The target is an IrrE N-terminal-like domain-containing protein from Lactobacillus.

Target sequence, possibly a single domain: MNNTTKYLFNFAYDNQISIILDKKINVPFSDPKRRLVVINNYEPFPLAHEIAHILNDDPGILYFTQSKSSIEGGANKLAVKLLAEYYFDELDPELYNIDTFIRYYHIPTYLRDYCFDVIKWSKN

Starting nanobody, numbered sequentially along the chain: QVQLVESGGGSVQAGGSLRLSCAASGYNILFFDMGWFRQAPGKEREGVAALKTLTGTTYYADSVKGRFTVSLDNAKNTVYLQMNSLKPEDTALYYCAATSVLLPGILPPDEVDYWGQGTQVTVSA

Predicted complex (target, then binder):
Amino acid sequence: MNNTTKYLFNFAYDNQISIILDKKINVPFSDPKRRLVVINNYEPFPLAHEIAHILNDDPGILYFTQSKSSIEGGANKLAVKLLAEYYFDELDPELYNIDTFIRYYHIPTYLRDYCFDVIKWSKN
Amino acid sequence: QVQLVESGGGSVQAGGSLRLSCAASGYNILFFDMGWFRQAPGKEREGVAALKTLTGTTYYADSVKGRFTVSLDNAKNTVYLQMNSLKPEDTALYYCAATSVLLPGILPPDEVDYWGQGTQVTVSA
Repeated sequence: MNNTTKYLFNFAYDNQISIILDKKINVPFSDPKRRLVVINNYEPFPLAHEIAHILNDDPGILYFTQSKSSIEGGANKLAVKLLAEYYFDELDPELYNIDTFIRYYHIPTYLRDYCFDVIKWSKN
Repeated sequence: QVQLVESGGGSVQAGGSLRLSCAASGYNILFFDMGWFRQAPGKEREGVAALKTLTGTTYYADSVKGRFTVSLDNAKNTVYLQMNSLKPEDTALYYCAATSVLLPGILPPDEVDYWGQGTQVTVSA
């Protein structure tokens, strides 16, 4: 388990979100009513995305997708913010690189402008 | 459009307490980090507190540390500033602020995306 995934597990615990690893499922999913996330691997972005559905209190059971729909787009944006809080924490702003962040977490490339809006502190 | 509405200002004697509220509308507050500013007559607007809404991390100006506490009620989409042990020097117009940019600390005024209208706090000796 990588350090970002450990951070996400700790974040979920602190927010009363249950995470279950089930390697037999095809795609990660969340059930916000139960505050439950089910993952099939330890990749950070899908996990952050499903946690974001819980934080947004999105309706129904939500299966991981990179769709731009309003519900999925909102989850993607919160997932970016959650990962950025960890990735850029205590990092020297001179070392900030948005494209490296996107590649490291396999963030959908349509979110690049949003990442710039969130992480523009590098201008200091 | 995000709108921020402050309330809870008023007059109080030195040593008293006030709680300011900032209700956000239009968007989920978790997409923003939040801050409180104040401006006394004849002075520049200064940041007093900030909150990372996702992590709960807080920052305070040295002049208010230990006396002021910022907090979030996510269910009400509202940020609070609890002000204890108030001093006449705390007299100012207090503003709620929101930013979409990651906070490294107290929010710089030029990174604020949305301002509230302000609420007056007056502390008498």

Every structure and binding effect described here is a computed prediction, not a measurement.

The first variant changes the binder's Asp33 to Trp and Leu102 to His. Asp33, in CDR1, forms a salt bridge with target Lys81 and lies near the like-charged Glu85. Leu102, in CDR3, rests against target Ala84 and Val118 and shares a backbone hydrogen bond with Val118. Introducing the pair sharply decreases predicted affinity, and the binder can no longer be placed reliably. Losing the charge pair or putting polar His on a hydrophobic patch could each be responsible.

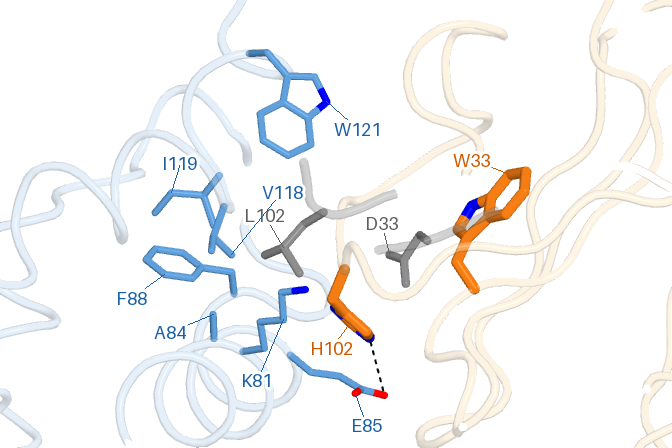
Asp33 to Trp and Leu102 to His near target Lys81, Ala84, Glu85 and Val118, with old side chains gray, new ones orange and target residues blue. Here and below, any dashes link polar atoms that lie close in one sampled model; the discussion ignores those that don't recur across predictions.

Again from the starting design, Leu30 goes to Asp and Lys52 to Tyr. Leu30 leans on target Leu55 and hydrogen-bonds through its backbone to target Lys81, while Lys52, in CDR2, makes a salt bridge with target Glu85. With both installed, the binder is predicted to be far inferior, and its position is uncertain. A carboxylate suits a leucine neighbor poorly and Tyr cannot replace a positive charge, so either may be costly.

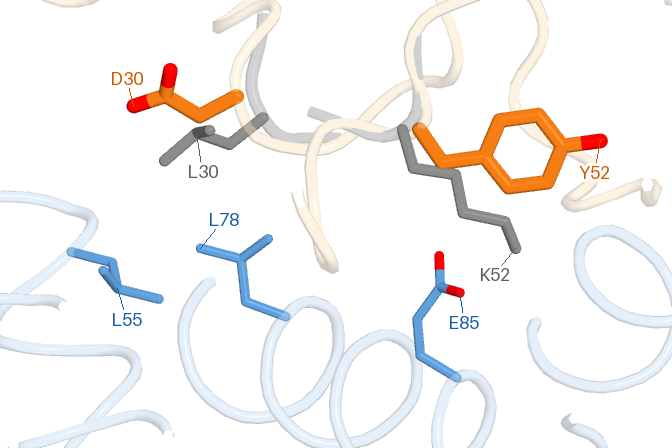
Leu30 to Asp and Lys52 to Tyr, overlaid on the earlier pose beside target Leu55, Leu78 and Glu85.

Next come Ser100 to Leu and Glu111 to Arg, both in CDR3. Ser100 grazes target Val118, and Glu111 forms a salt bridge with target Lys120. Predicted affinity goes up, making this variant the running best. Leu100 only brushes target Asp117 and Val118, but Arg111 lies against target Trp121 and hydrogen-bonds to its backbone. Arginine's flat, charged tip suits aromatic rings, which may outweigh the lost salt bridge, though Leu100 could also contribute.

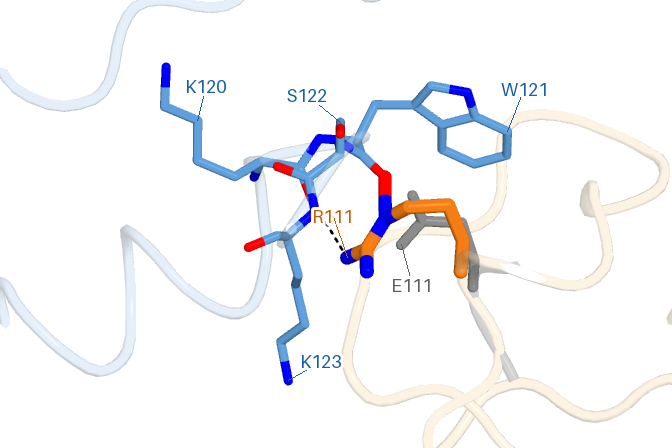
Glu111 to Arg beside target Lys120, Trp121 and Ser122.

On that background, Ile106 goes to Asp and Pro108 to Tyr. Ile106 has no lasting target contact, while Pro108 touches target Trp121. Introducing these replacements lowers predicted affinity. Neither new residue holds on to the target. The binder's Leu100 gains contacts, but its Asn28, Leu30 and Phe32 lose their hydrogen bonds, suggesting that a change in CDR3 can unsettle CDR1.

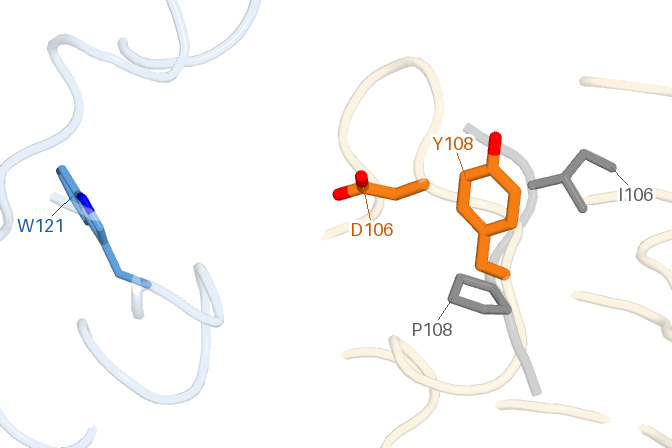
Ile106 to Asp and Pro108 to Tyr, shown with target Trp121.

A single replacement follows, Asn28 to Thr, at a CDR1 position that hydrogen-bonds to target Asn56. With Thr installed, the binder is expected to be inferior to the running best. Thr28 only skims target Asn56, probably because its shorter side chain cannot reach as the amide does.

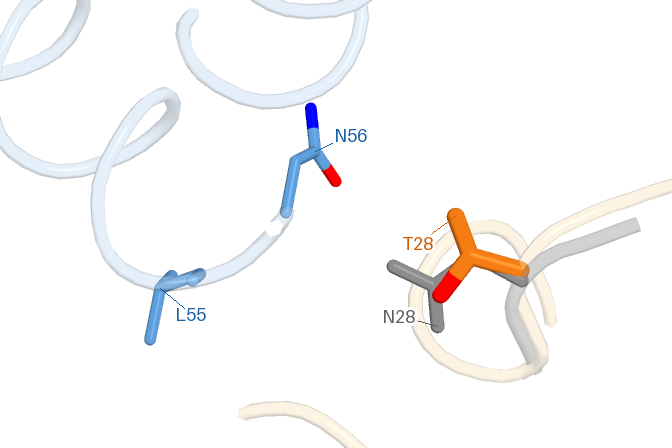
Asn28 to Thr next to target Leu55 and Asn56.

The next variant combines Leu54 to Met with Leu100 to Ala. Leu54, in CDR2, nestles against target Leu78, Lys81 and Leu82, and Leu100 lightly touches target Asp117 and Val118. Predicted affinity goes down. Met54 keeps the old neighbors and adds target Phe11 and Glu85, while Ala100 just grazes target Val118. Wider contact is no guarantee of a gain: Met's flexibility may carry a cost, or the bulk at position 100 may matter.

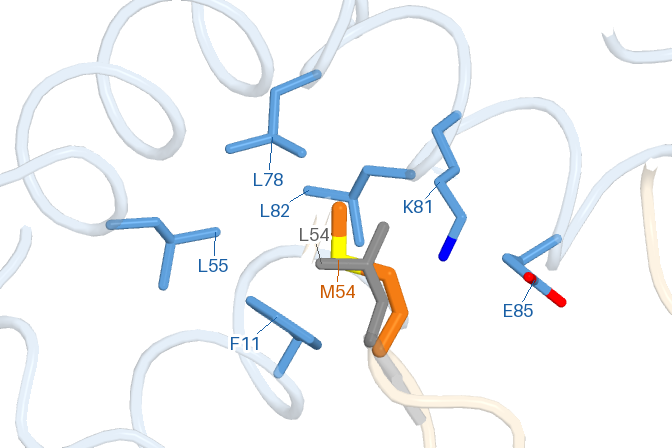
Leu54 to Met among target Phe11, Leu78, Lys81, Leu82 and Glu85.

Now Phe32 goes to Tyr and Pro104 to Arg. Phe32 hydrogen-bonds through its backbone to target Lys81, and Pro104, in CDR3, sits against target Trp121. Introducing both increases predicted affinity, and this becomes the running best. Tyr32 keeps the same backbone bond. Arg104 still touches target Trp121, reaches Pro93, and hydrogen-bonds to the target's Tyr96 and Leu91 backbone. This extension onto a target loop is the likelier source of the gain, although neither replacement is tried alone.

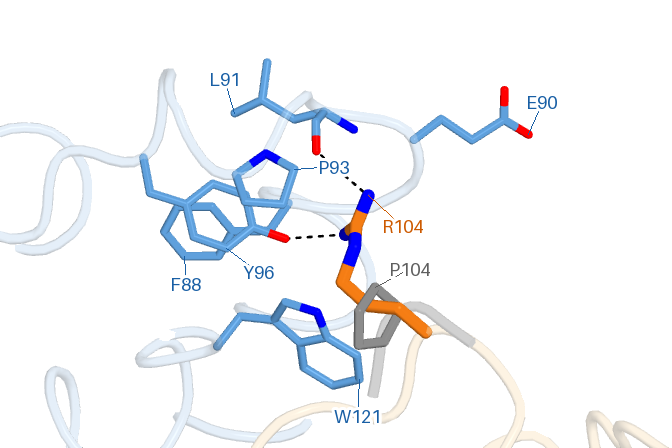
Pro104 to Arg with target Leu91, Pro93, Tyr96 and Trp121.

Leu54 to Asp alters a side chain that, in the new running best, is surrounded by target Phe11, Leu78, Lys81 and Leu82. With Asp installed, the binder is predicted to be much inferior, and no dependable binding arrangement emerges. Despite the nearby lysine, the site is largely hydrophobic, and stripping water from a carboxylate there is probably too expensive.

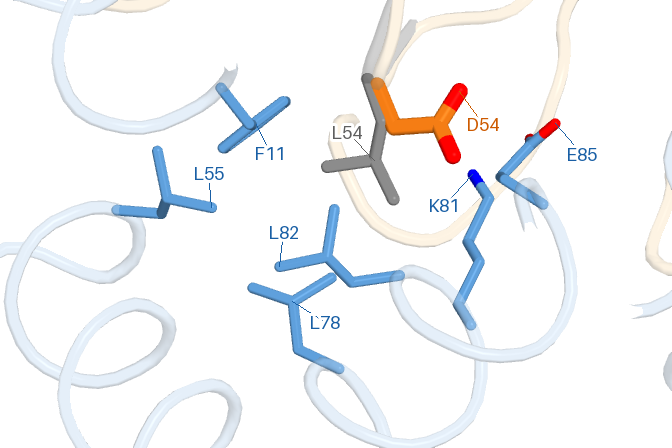
Leu54 to Asp, overlaid on the earlier pose among target Phe11, Leu78, Lys81 and Leu82.

Phe31 to Asp replaces a CDR1 ring that lies across target Gly74, Lys77 and Leu78. Predicted affinity falls steeply. Asp31 makes only glancing contact with target Leu78 and Lys81. The binder's Leu30 also leaves target Leu55, and its Val101 leaves target Lys120 and Trp121. Glycine leaves room on a helix surface for a broad ring, and a small charged group apparently cannot cover that space, even with lysines close by.

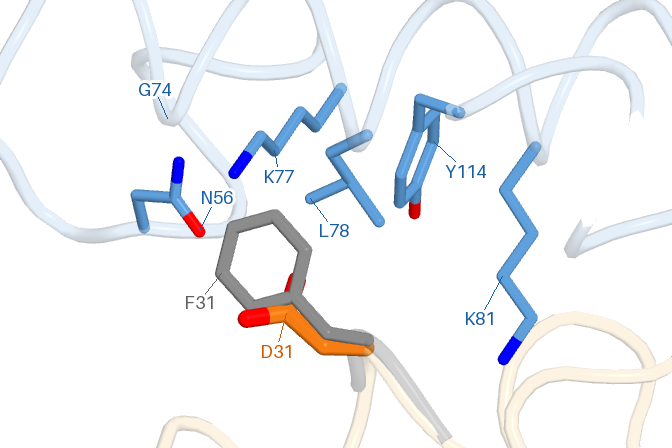
Phe31 to Asp near target Gly74, Lys77, Leu78 and Lys81.

Also in CDR1, Tyr27 to His changes a residue with no persistent target contact. Introducing His raises predicted affinity, so it joins the running best. His27 makes no steady contact either, while the binder's Leu54 loses touch with target Leu78 and its Pro108 with target Trp121. The contacts do not explain the gain, and an effect on loop shape is only a guess.

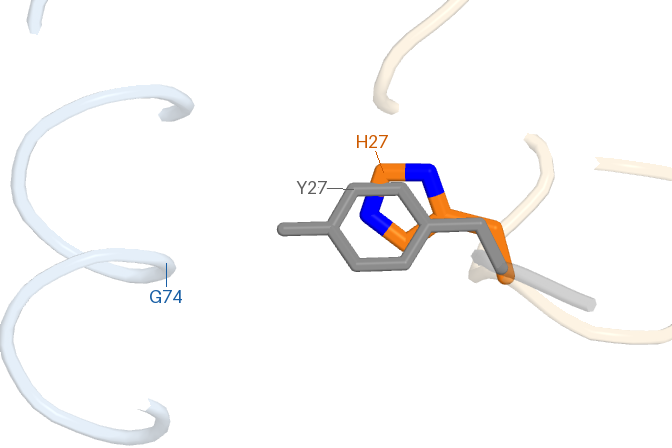
Tyr27 to His, shown with target Gly74.

The following variant pairs Leu102 to Phe with Arg111 to Trp. Leu102 now contacts target Lys81, Ala84, Glu85 and Val118, while Arg111 lies on target Trp121 and hydrogen-bonds to the target's Lys120 backbone. With these installed, the binder is predicted to be inferior. Phe102 keeps the backbone bond to target Val118 and reaches target Phe88, but no longer nestles against Lys81 or Val118. Trp111 covers target Lys120, Trp121 and Ser122 without the hydrogen bond, and the binder's Phe31 loses target Lys77. The added aromatic surface seems not to repay these losses.

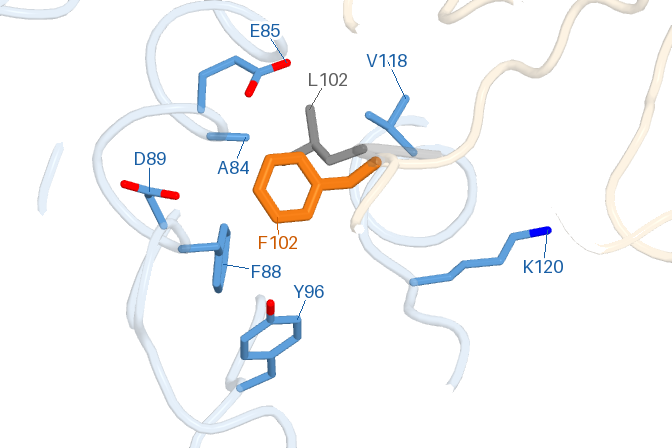
Leu102 to Phe among target Ala84, Glu85, Phe88 and Val118.

Phe31 to Leu comes together with Leu100 to Arg. Phe31 here spans target Asn56, Gly74, Lys77 and Leu78, and Leu100 brushes target Asp117 and Val118. Predicted affinity drops. Arg100 gains a salt bridge with target Asp117, but Leu31 retains only target Lys77 and Leu78. The binder's Asn28 and Leu30 both lose contact with target Leu55. A loosened CDR1 plausibly outweighs the new charge pair, though Arg100 could itself be unhelpful.

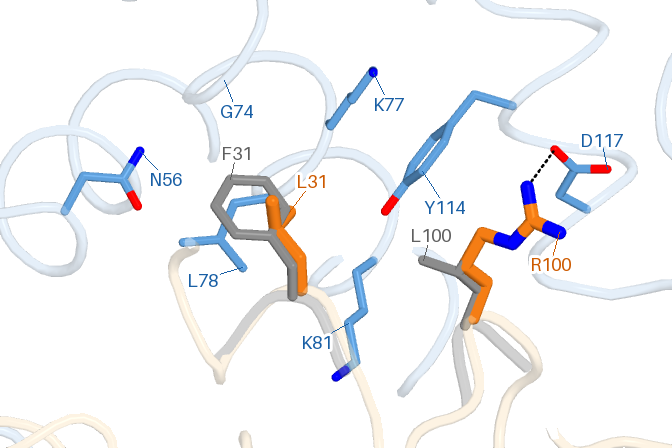
Phe31 to Leu and Leu100 to Arg with target Asn56, Gly74, Lys77, Leu78 and Asp117.

Another variant takes Phe31 to Ile and Gly105 to Arg. Phe31 covers that same patch around target Gly74, whereas Gly105, in CDR3, has no stable contact. Introducing the pair decreases predicted affinity. Arg105 reaches target Trp121, but Ile31 merely grazes target Leu78, Lys81 and Tyr114. Being hydrophobic may not be enough at position 31, although losing glycine's flexibility could hurt too.

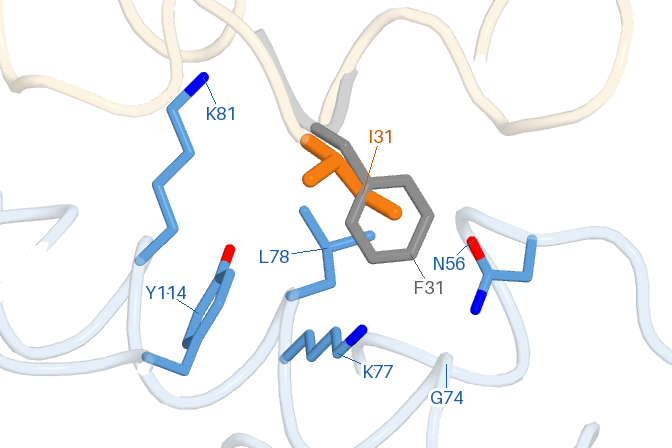
Phe31 to Ile near target Gly74, Leu78, Lys81 and Tyr114.

Val112 to Ile enlarges a CDR3 residue that does not steadily touch the target. With Ile installed, the binder is predicted to be about equivalent, and the running best stays. Ile112 also stays clear of the target, as fits a neutral result. A new hydrogen bond from the binder's Arg104 to the target's Phe88 backbone brings no evident benefit.

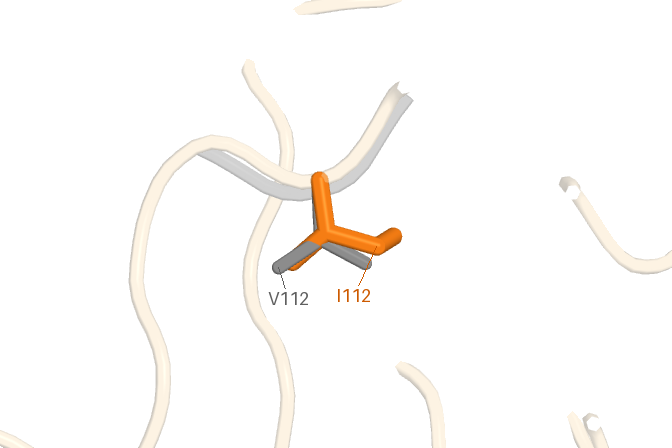
Val112 to Ile, with no target residue close enough to draw.

Then Arg104 goes to Gly and Arg111 to Thr. Arg104 touches target Pro93 and hydrogen-bonds to Tyr96, while Arg111 engages the target's Trp121 and Lys120 backbone. Predicted affinity goes down sharply. Gly104 has no lasting contact, and Thr111 just rests against target Lys120. The binder shifts position, and although its Leu54 and Leu100 gain contacts, its Asn28 and Leu30 lose their hydrogen bonds. The arginines probably help orient the whole nanobody, but their shares cannot be separated.

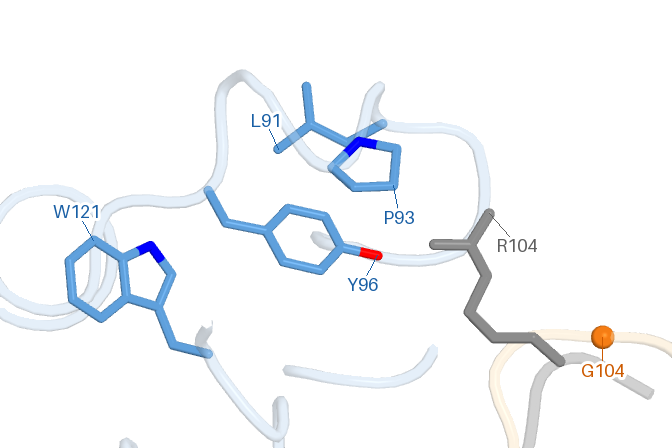
Arg104 to Gly with target Leu91, Pro93, Tyr96 and Trp121.

Leu30 to Ile is combined with Thr55 to Arg. Leu30 touches target Leu55 and bonds through its backbone to target Lys81, and Thr55, in CDR2, skims target Glu85. Introducing these leaves predicted affinity about unchanged, and they are not carried forward. Ile30 keeps the old contacts and adds target Leu78, while Arg55 hydrogen-bonds to the target's Glu85 backbone and forms a salt bridge with Asp89. Small losses may offset this, as the binder's Asn28 lets go of the target's Leu55 backbone and its Leu102 leaves target Lys81.

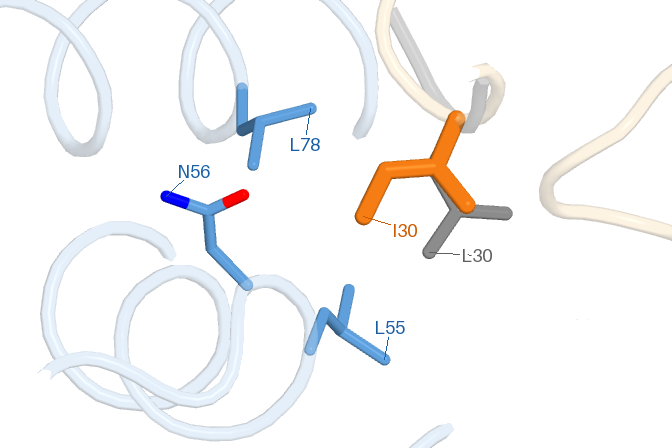
Leu30 to Ile beside target Leu55, Asn56 and Leu78.

Phe31 to Leu returns, this time with Val101 to Tyr. Phe31 lies over target Asn56, Gly74, Lys77 and Leu78, and Val101, in CDR3, contacts target Lys120. With both installed, the binder is expected to be inferior. Tyr101 keeps the same partner, and the binder's Asp113 gains a salt bridge to that lysine, but Leu31 again gives up target Asn56 and Gly74. The repeat points toward the missing ring, although Leu31 is never tried alone.

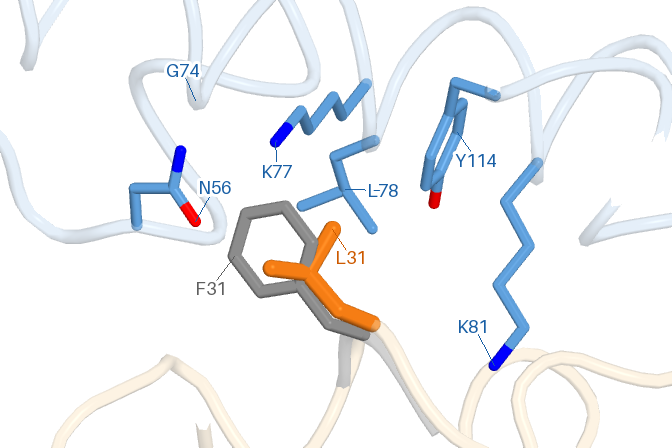
Phe31 to Leu among target Asn56, Gly74, Lys77 and Leu78.

The best design overall carries Tyr27 to His, Phe32 to Tyr, Ser100 to Leu, Pro104 to Arg and Glu111 to Arg. It is predicted to bind far better than the starting nanobody, with a confidently modelled interface.

Final sequence: QVQLVESGGGSVQAGGSLRLSCAASGHNILFYDMGWFRQAPGKEREGVAALKTLTGTTYYADSVKGRFTVSLDNAKNTVYLQMNSLKPEDTALYYCAATLVLLRGILPPDRVDYWGQGTQVTVSA

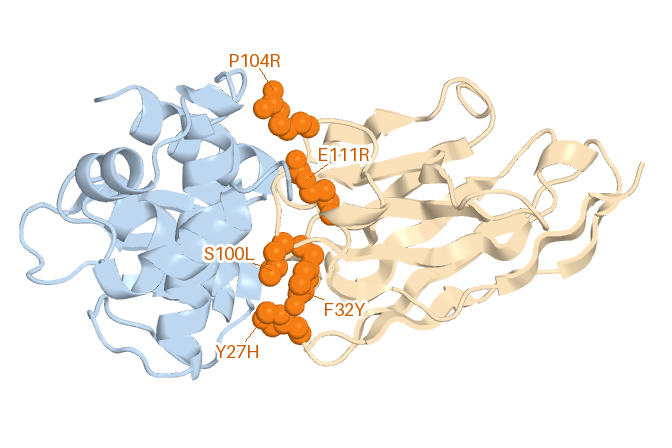
The whole final complex, with the target pale blue, the binder pale orange and side chains that differ from the start as orange spheres.

Against the target's helices, the predictions favor an aromatic ring at binder position 31, over target Gly74, Lys77 and Leu78, and a leucine at 54, against target Phe11 and Leu82. They also favor keeping the amide of binder Asn28 for target Asn56, an aliphatic residue at 30 for target Leu55, and leucine at 102 for target Ala84 and Val118. Target Lys81 is a hub, bonding to the binder's Asp33, Thr53 and CDR1 backbone, while target Glu85 pairs with binder Lys52. Those charges look worth keeping, though they are only changed alongside other residues.

At the target's loops, the predictions favor long side chains that can both lie flat and donate hydrogen bonds: binder Arg104 toward target Pro93 and Tyr96, and binder Arg111 toward target Lys120 and Trp121. Binder His27 is favored without a clear reason, while Tyr32 and Leu100 are retained without separate evidence. The predictions argue against putting Asp on the hydrophobic patches, giving up the ring at 31, shortening Asn28 or removing both arginines. An extra salt bridge or a larger contact surface does not by itself make a variant better.